# Tuning a minibinder on a leucine-rich repeat surface

The surface our binder covers belongs to a leucine-rich repeat domain-containing protein from Metamycoplasma hominis. It consists of a strand edge and nearby loops bearing aromatic, aliphatic and charged side chains. The binder is a 73-residue miniprotein of helices and strands.

Target: NLKEVTLNEGLEKIGTGAFGRTNIESITIPDSIKEIDDWAFDFSIISHISINSNNKNFEIKDNFFIDKNNEKILAYLDKKTTKVTIPGSVKEIGESAFSDCKNLKEVTLNEGLEKIGAWAFKYTNIKSITIPGSIKEIDDWAFDFSIISH

Starting binder: QSLEKIANKLQSQMEKLVEKTGNSDISEQLKLEIVGDTLKIIMLPPEETEEDKELIEEIYEEAEERRRERRRQ

Computed backbone of the complex, before any changes:
Amino acid sequence: NLKEVTLNEGLEKIGTGAFGRTNIESITIPDSIKEIDDWAFDFSIISHISINSNNKNFEIKDNFFIDKNNEKILAYLDKKTTKVTIPGSVKEIGESAFSDCKNLKEVTLNEGLEKIGAWAFKYTNIKSITIPGSIKEIDDWAFDFSIISH
Amino acid sequence: QSLEKIANKLQSQMEKLVEKTGNSDISEQLKLEIVGDTLKIIMLPPEETEEDKELIEEIYEEAEERRRERRRQ
Repeated sequence: NLKEVTLNEGLEKIGTGAFGRTNIESITIPDSIKEIDDWAFDFSIISHISINSNNKNFEIKDNFFIDKNNEKILAYLDKKTTKVTIPGSVKEIGESAFSDCKNLKEVTLNEGLEKIGAWAFKYTNIKSITIPGSIKEIDDWAFDFSIISH
Repeated sequence: QSLEKIANKLQSQMEKLVEKTGNSDISEQLKLEIVGDTLKIIMLPPEETEEDKELIEEIYEEAEERRRERRRQ
């Protein structure tokens, strides 16, 4: 169960590592939260997000859980997907955002993408990917080079 | 150039896997090509033993621990 933000109405941030070592697979994001850091949850296992459809800071669109303020994908929610196209407005793919998408073979990265987070595509089945010239940073072990039988 | 730095980082990570496993076939599975202003990455599935898989997982676990250590500081 997610912690209630209503009782702590001043809470605006879920910080790095807050729930990163938990088995939380489903979360509810209250409107008061403005920031969710990398590893705030284990995004490789998040499969369900509940937020208000008019949330100012986050959105769920086409199975992308998006931090609107940072133009950043926090997680992809369909772990069975085989193909994904990153929306053109996205600047950053977050830490572990597509981790454990074990059937994901094809990813089309948008031309404005600037950063790919650590382990973003760990435990996927990607055979090739084209990195756009807009890229500024690819973090540690963003791709799974070695193995695939997960 | 940013792409060249990224390509070098990817190659260095591949070399760590080869060093840990002793399996040079792993390095043949990564092909990097700069085409215009893009970087194409080809990741062919390697022929890996169960021992190779265990050693590679150790590298991943160590990298995760080091990253957690840095973030706590």

Every structure here is computed, and every change in binding is a prediction rather than a measurement.

At the outset, binder strand 2 pairs with the target backbone at K127, I129 and I131. Helix 1 lies against target I135, I138, W141 and F145, while helix 3 reaches target W119, K122 and Y123. Substitutions are always in the binder, and each mutant is built on the running best and compared with it.

## 1. Q13E/Y60F

Mutant: Q13E/Y60F; predicted classification: affinity-enhancing. In helix 3, losing the hydroxyl at 60 removes a hydrogen bond to target D144, but the ring keeps target K122 and W141 and adds packing against Y123, D144 and I148. In helix 1, E13 hydrogen-bonds to the target's W141 backbone and reaches F145, though it sits near the like-charged D140. Either substitution could explain the gain, and both enter the running best.

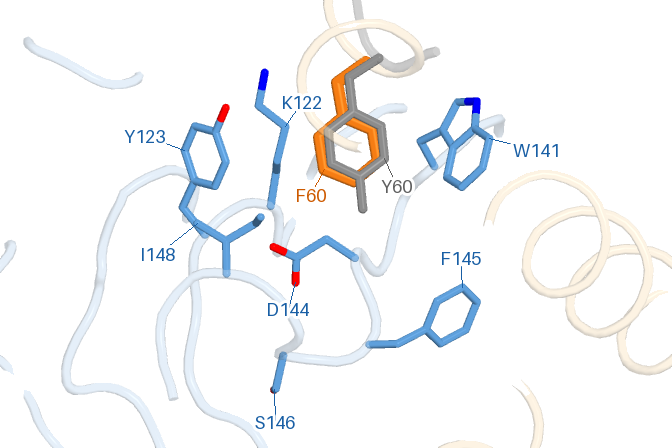
Y60F among target K122, Y123, W141, D144 and I148, with the old side chain gray, the new one orange and target residues blue. These views use one predicted model apiece and draw its polar contacts as dashes; the discussion ignores those that don't recur across predictions.

## 2. E13Y/F60P

Where E13Y/F60P is made, predicted affinity drops sharply. Y13 still lies against target W141 and F145 but loses the hydrogen bond. P60 makes no lasting contact, and the binder shifts on the target. Proline both removes the aromatic ring and disrupts helical hydrogen bonding, making it the likelier culprit.

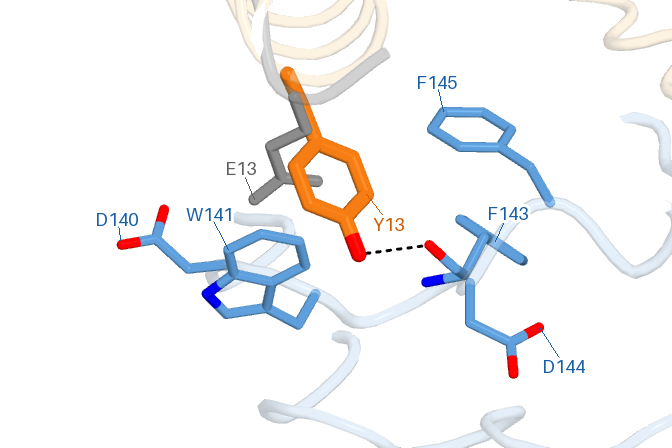
E13Y beside target D140, W141 and F145.

## 3. E13Q/M14R

I'd call E13Q/M14R a predicted loser for binding the target. Q13 replaces the charge clash with a hydrogen bond to target D140. Next along helix 1, R14 forms a salt bridge with target D144 but gives up methionine's packing on F145, and binder L10 loses that ring too. The new polar contacts apparently do not repay the lost hydrophobic cover.

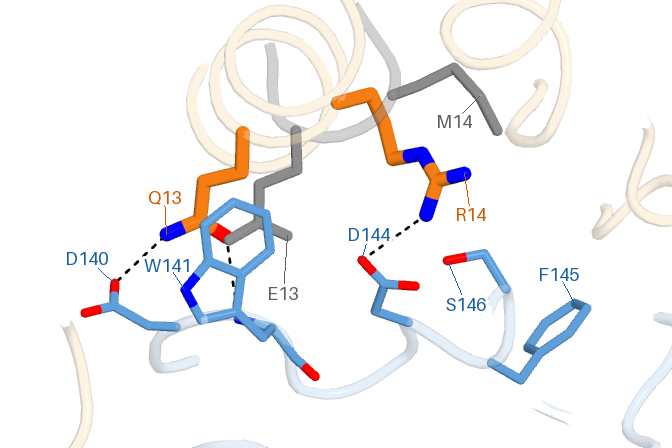
E13Q/M14R near target D140, W141, D144 and F145.

## 4. M43D/E48N

Mutant: M43D/E48N; predicted classification: strongly affinity-reducing. M43, in strand 2, nestles among target I126, K127, F143 and F145 and pairs with the K127 backbone. D43 loses all of this and lies against target I147 and I148, poor company for a carboxylate. In the following loop, N48 leaves target I147 and only grazes S149.

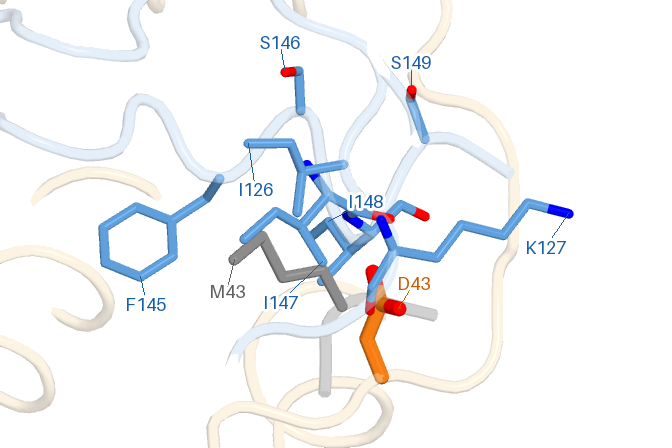
M43D with target I126, K127, F145, I147 and I148.

## 5. D37H/K53L

Where D37H/K53L is made, predicted affinity is essentially preserved. Loop residue 37 holds target G133 through a backbone hydrogen bond, which histidine makes as aspartate does. In helix 3, leucine rests on target I148 just as lysine does. With no clear gain, neither substitution is kept.

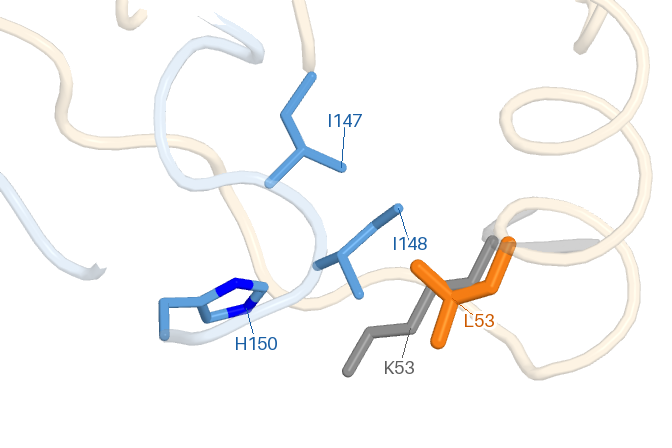
K53L near target I147, I148 and H150.

## 6. E13K/F60M

I'd call E13K/F60M a heavy loser for predicted binding. K13 makes a salt bridge with target D140 but no longer touches W141 or F145, and binder L10 and M14 also come off F145. M60 reaches target W119, K122, Y123, W141 and F145, yet a flexible chain may fill this aromatic site less well than a flat ring.

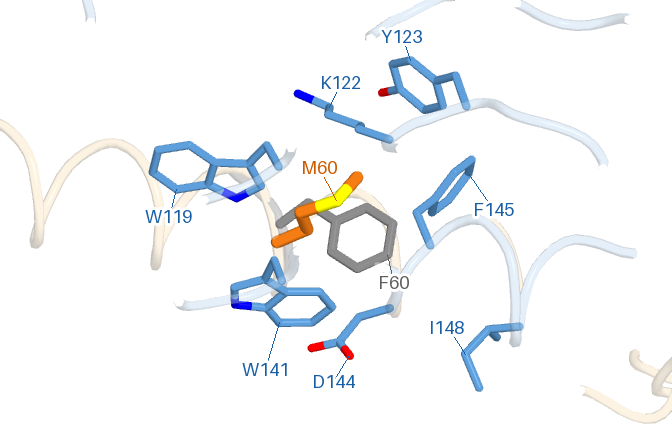
F60M among target W119, K122, Y123, W141 and F145.

## 7. M43H/F60N

Mutant: M43H/F60N; predicted classification: strongly affinity-reducing. H43 keeps the backbone pairing with target K127 but turns from I126, F143 and F145 toward I147 and I148. N60 exchanges all of phenylalanine's packing for a hydrogen bond to target W119. Two hydrophobic side chains become polar at once, and either loss could be costly.

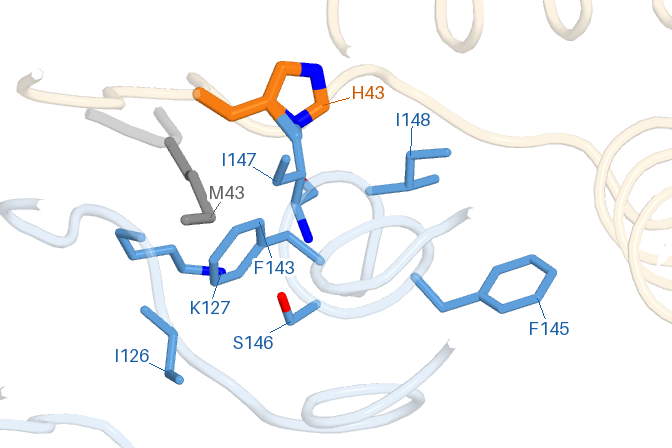
M43H with target I126, K127, F143, F145 and I147.

## 8. L39F/R68Q

Where L39F/R68Q is made, predicted affinity falls steeply. In strand 2, F39 retains leucine's backbone pairing and packing with target I131, and in helix 3, Q68 still lies on target W39. The neighbours change more: binder D37 loses its bond to target G133, and binder T38 moves from target T130 to P132. The larger ring may be displacing the strand.

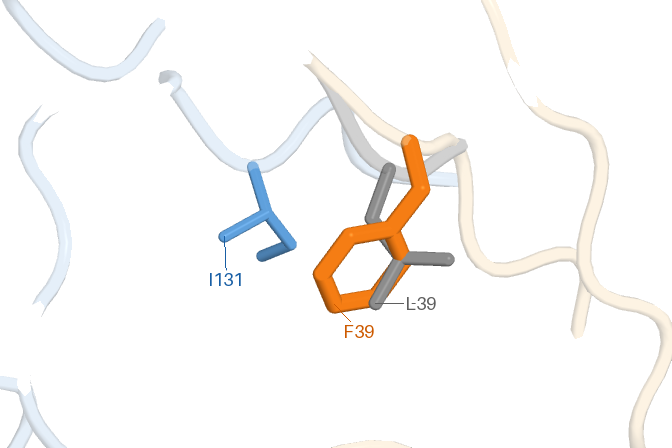
L39F against target I131.

## 9. E13Q/E48V

I'd call E13Q/E48V a predicted winner for binding the target. Restoring Q13 removes the negative charge beside target D140 and keeps the packing on W141, while binder K9 regains a hydrogen bond to the target's I138 backbone. V48 only brushes target I147. Charge relief may help, although the two effects cannot be separated. Both substitutions join the running best, and M14R now looks the likelier liability in mutant 3.

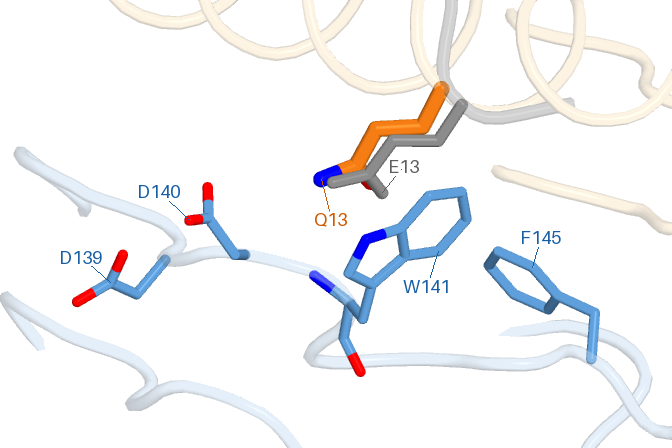
E13Q near target D139, D140, W141 and F145.

## 10. L39Y/I56M

Mutant: L39Y/I56M; predicted classification: strongly affinity-reducing. In helix 3, M56 touches target I148 as isoleucine does, and Y39 keeps its contacts with target I131. Once more, however, binder D37 and T38 let go of target G133 and T130, and binder I6 also leaves target I135. The repetition suggests that an aromatic ring is too bulky at 39.

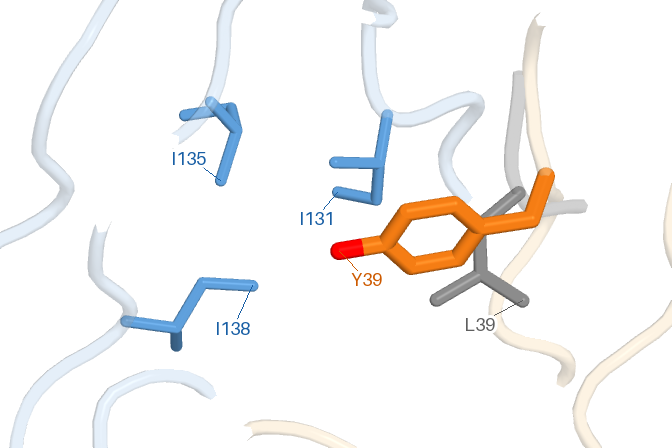
L39Y near target I131, I135 and I138.

## 11. F60Y/R67Y

Where F60Y/R67Y is made, predicted affinity holds about level. Y60 occupies much the same site as phenylalanine, against target K122, W141, D144 and I148. Further along helix 3, Y67 gives up arginine's salt bridges to target E95 and D139, but hydrogen-bonds to D139 and spreads over A118, W119 and D140. The trade appears even, and the running best stays.

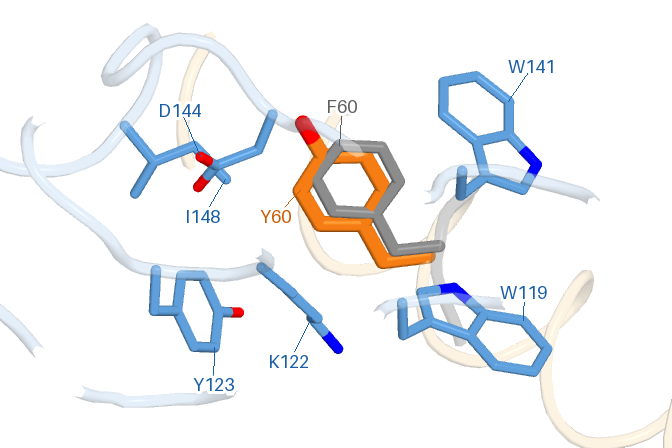
F60Y among target K122, Y123, W141, D144 and I148.

## 12. E57M/F60E

I'd call E57M/F60E a major loser for predicted binding. In helix 3, M57 swaps a hydrogen bond to target Y123 for contact with I148. E60 retains only target W141 from the ring's packing partners and places a negative charge next to D144. Lost packing and repulsion probably compound each other.

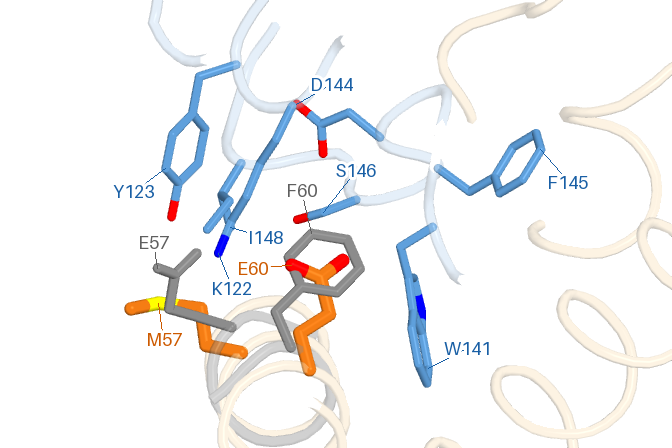
E57M/F60E near target Y123, W141, D144 and I148.

## 13. Q13R/F60M

Mutant: Q13R/F60M; predicted classification: strongly affinity-reducing. R13 stays on target W141 and adds salt bridges to D140 and D144. M60 again reaches target F145, while binder L30 and M43 lose it, so methionine may disturb the packing around that ring. Both M60 mutants also carry a positive residue at 13, which leaves the blame uncertain.

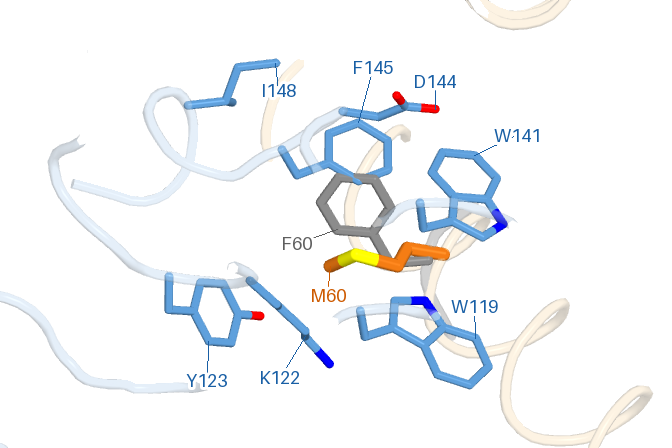
F60M with target W119, K122, Y123, W141 and F145.

## 14. E57D/F60Y

Where E57D/F60Y is made, predicted affinity slips. The shorter D57 still bonds to target Y123. Y60 hydrogen-bonds to target D144 and the F145 backbone, but both it and binder I56 lose target I148. Polar bonds may be a poor exchange for that packing, although Y60 is tolerated in mutant 11, so D57 could be responsible.

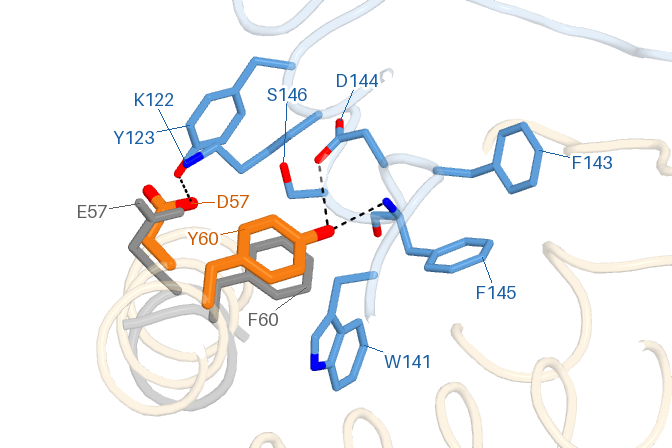
E57D/F60Y beside target K122, Y123, W141, D144 and F145.

## 15. L17E/I41A

I'd call L17E/I41A a severe loser for predicted binding. In the running best, L17 of helix 1 touches target W141, and I41 of strand 2 packs against target I129, I131 and F145. The mutant cannot be placed reliably on the target, so its contacts are unknown. Charging one hydrophobic position and trimming another plausibly undermines the interface or the binder's fold.

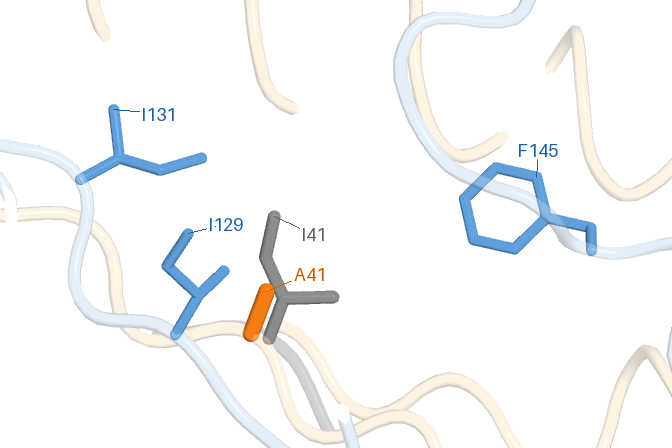
I41A with target I129, I131 and F145.

## 16. L39F/E64A

Mutant: L39F/E64A; predicted classification: strongly affinity-reducing. In helix 3, A64 still touches target W119 but cannot make glutamate's salt bridge to K122. F39 keeps target I131, while binder T38 again slides from target T130 to P132. An aromatic residue at 39 has now accompanied a large predicted loss with three different partners.

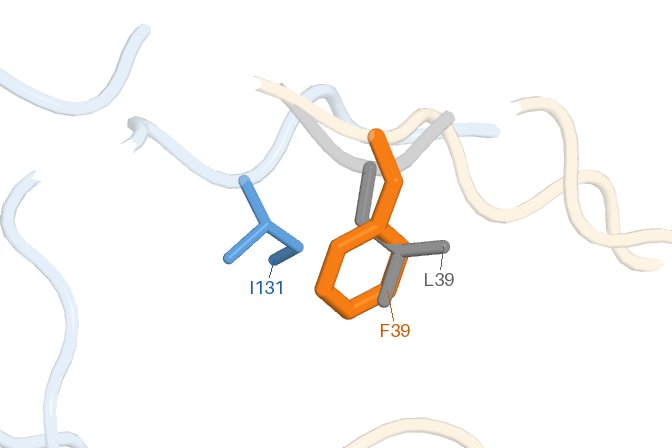
L39F beside target I131.

## 17. Q29G/T38E

Where Q29G/T38E is made, predicted affinity climbs. Position 29, in helix 2, has no lasting target contact before or after. In strand 2, E38 keeps threonine's packing on target T130 despite approaching the like-charged E111. These contacts do not explain the gain. A small resettling might, since binder I26, D37 and L44 now pack against target I147, G133 and K127, respectively. Both substitutions enter the running best.

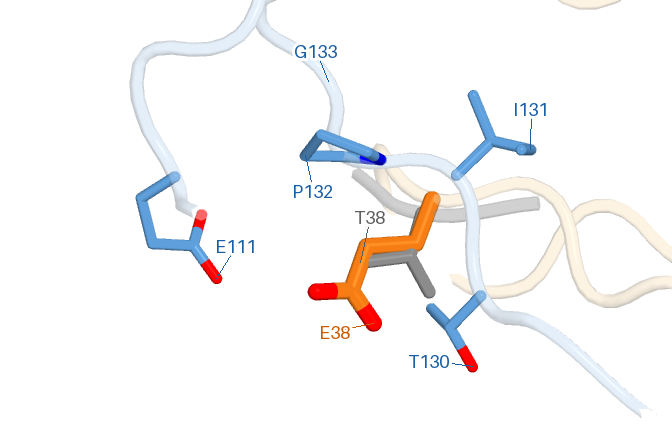
T38E near target E111, T130 and G133.

## 18. L30Q/F60K

I'd call L30Q/F60K a substantial loser for predicted binding. In strand 1, Q30 still touches target F145 but puts a polar amide where leucine was. K60 keeps target W141 and forms a salt bridge with D144, while losing K122 and Y123. Even a complementary charge seems unable to make up for the lost hydrophobic packing.

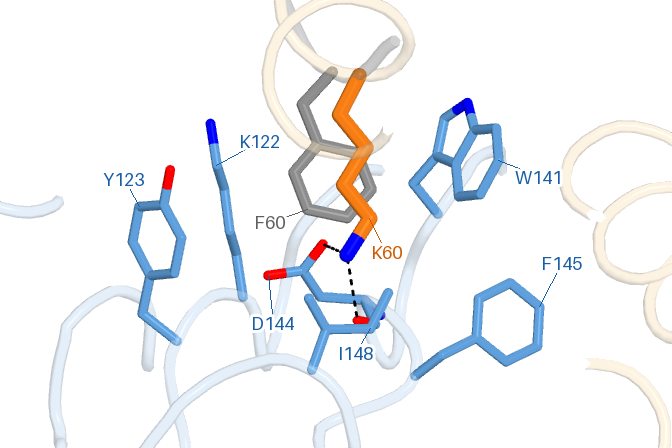
F60K among target K122, Y123, W141 and D144.

## The resulting design

The overall best is mutant 17, which carries Q29G/T38E/E48V/Y60F, with position 13 back at glutamine. It is predicted to bind far better than the starting binder, and its interface is modelled with confidence.

Final binder: QSLEKIANKLQSQMEKLVEKTGNSDISEGLKLEIVGDELKIIMLPPEVTEEDKELIEEIFEEAEERRRERRRQ

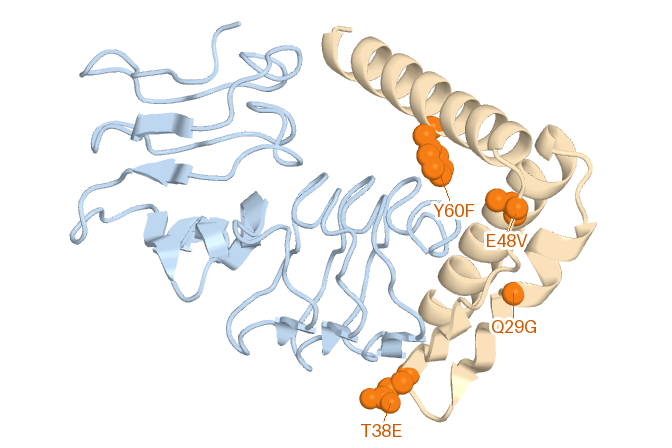
The final complex, with the target pale blue, the binder pale orange and the side chains that differ from the start as orange spheres.

## What this target wants

Substitutions come in pairs throughout, so these preferences are inferences. The predictions favor an aromatic ring at binder position 60, against target K122, Y123, W141 and D144. Phenylalanine appears in every improvement and tyrosine can be tolerated, whereas every non-aromatic replacement accompanies a large predicted loss.

They also favor hydrophobic cover for target W141 and F145, supplied by binder L10, M14, L17 and L30, with neutral glutamine at 13. Binder strand 2 should pair with the target's strand edge, using leucine at 39, isoleucine at 41 and methionine at 43. Binder E64 and its salt bridge to target K122 are worth retaining, while positions 37, 53 and 67 appear more forgiving.

The modelled results argue against aromatic bulk at 39, polar residues at 43, proline at 60, and trading hydrophobic packing for salt bridges to target D140 or D144.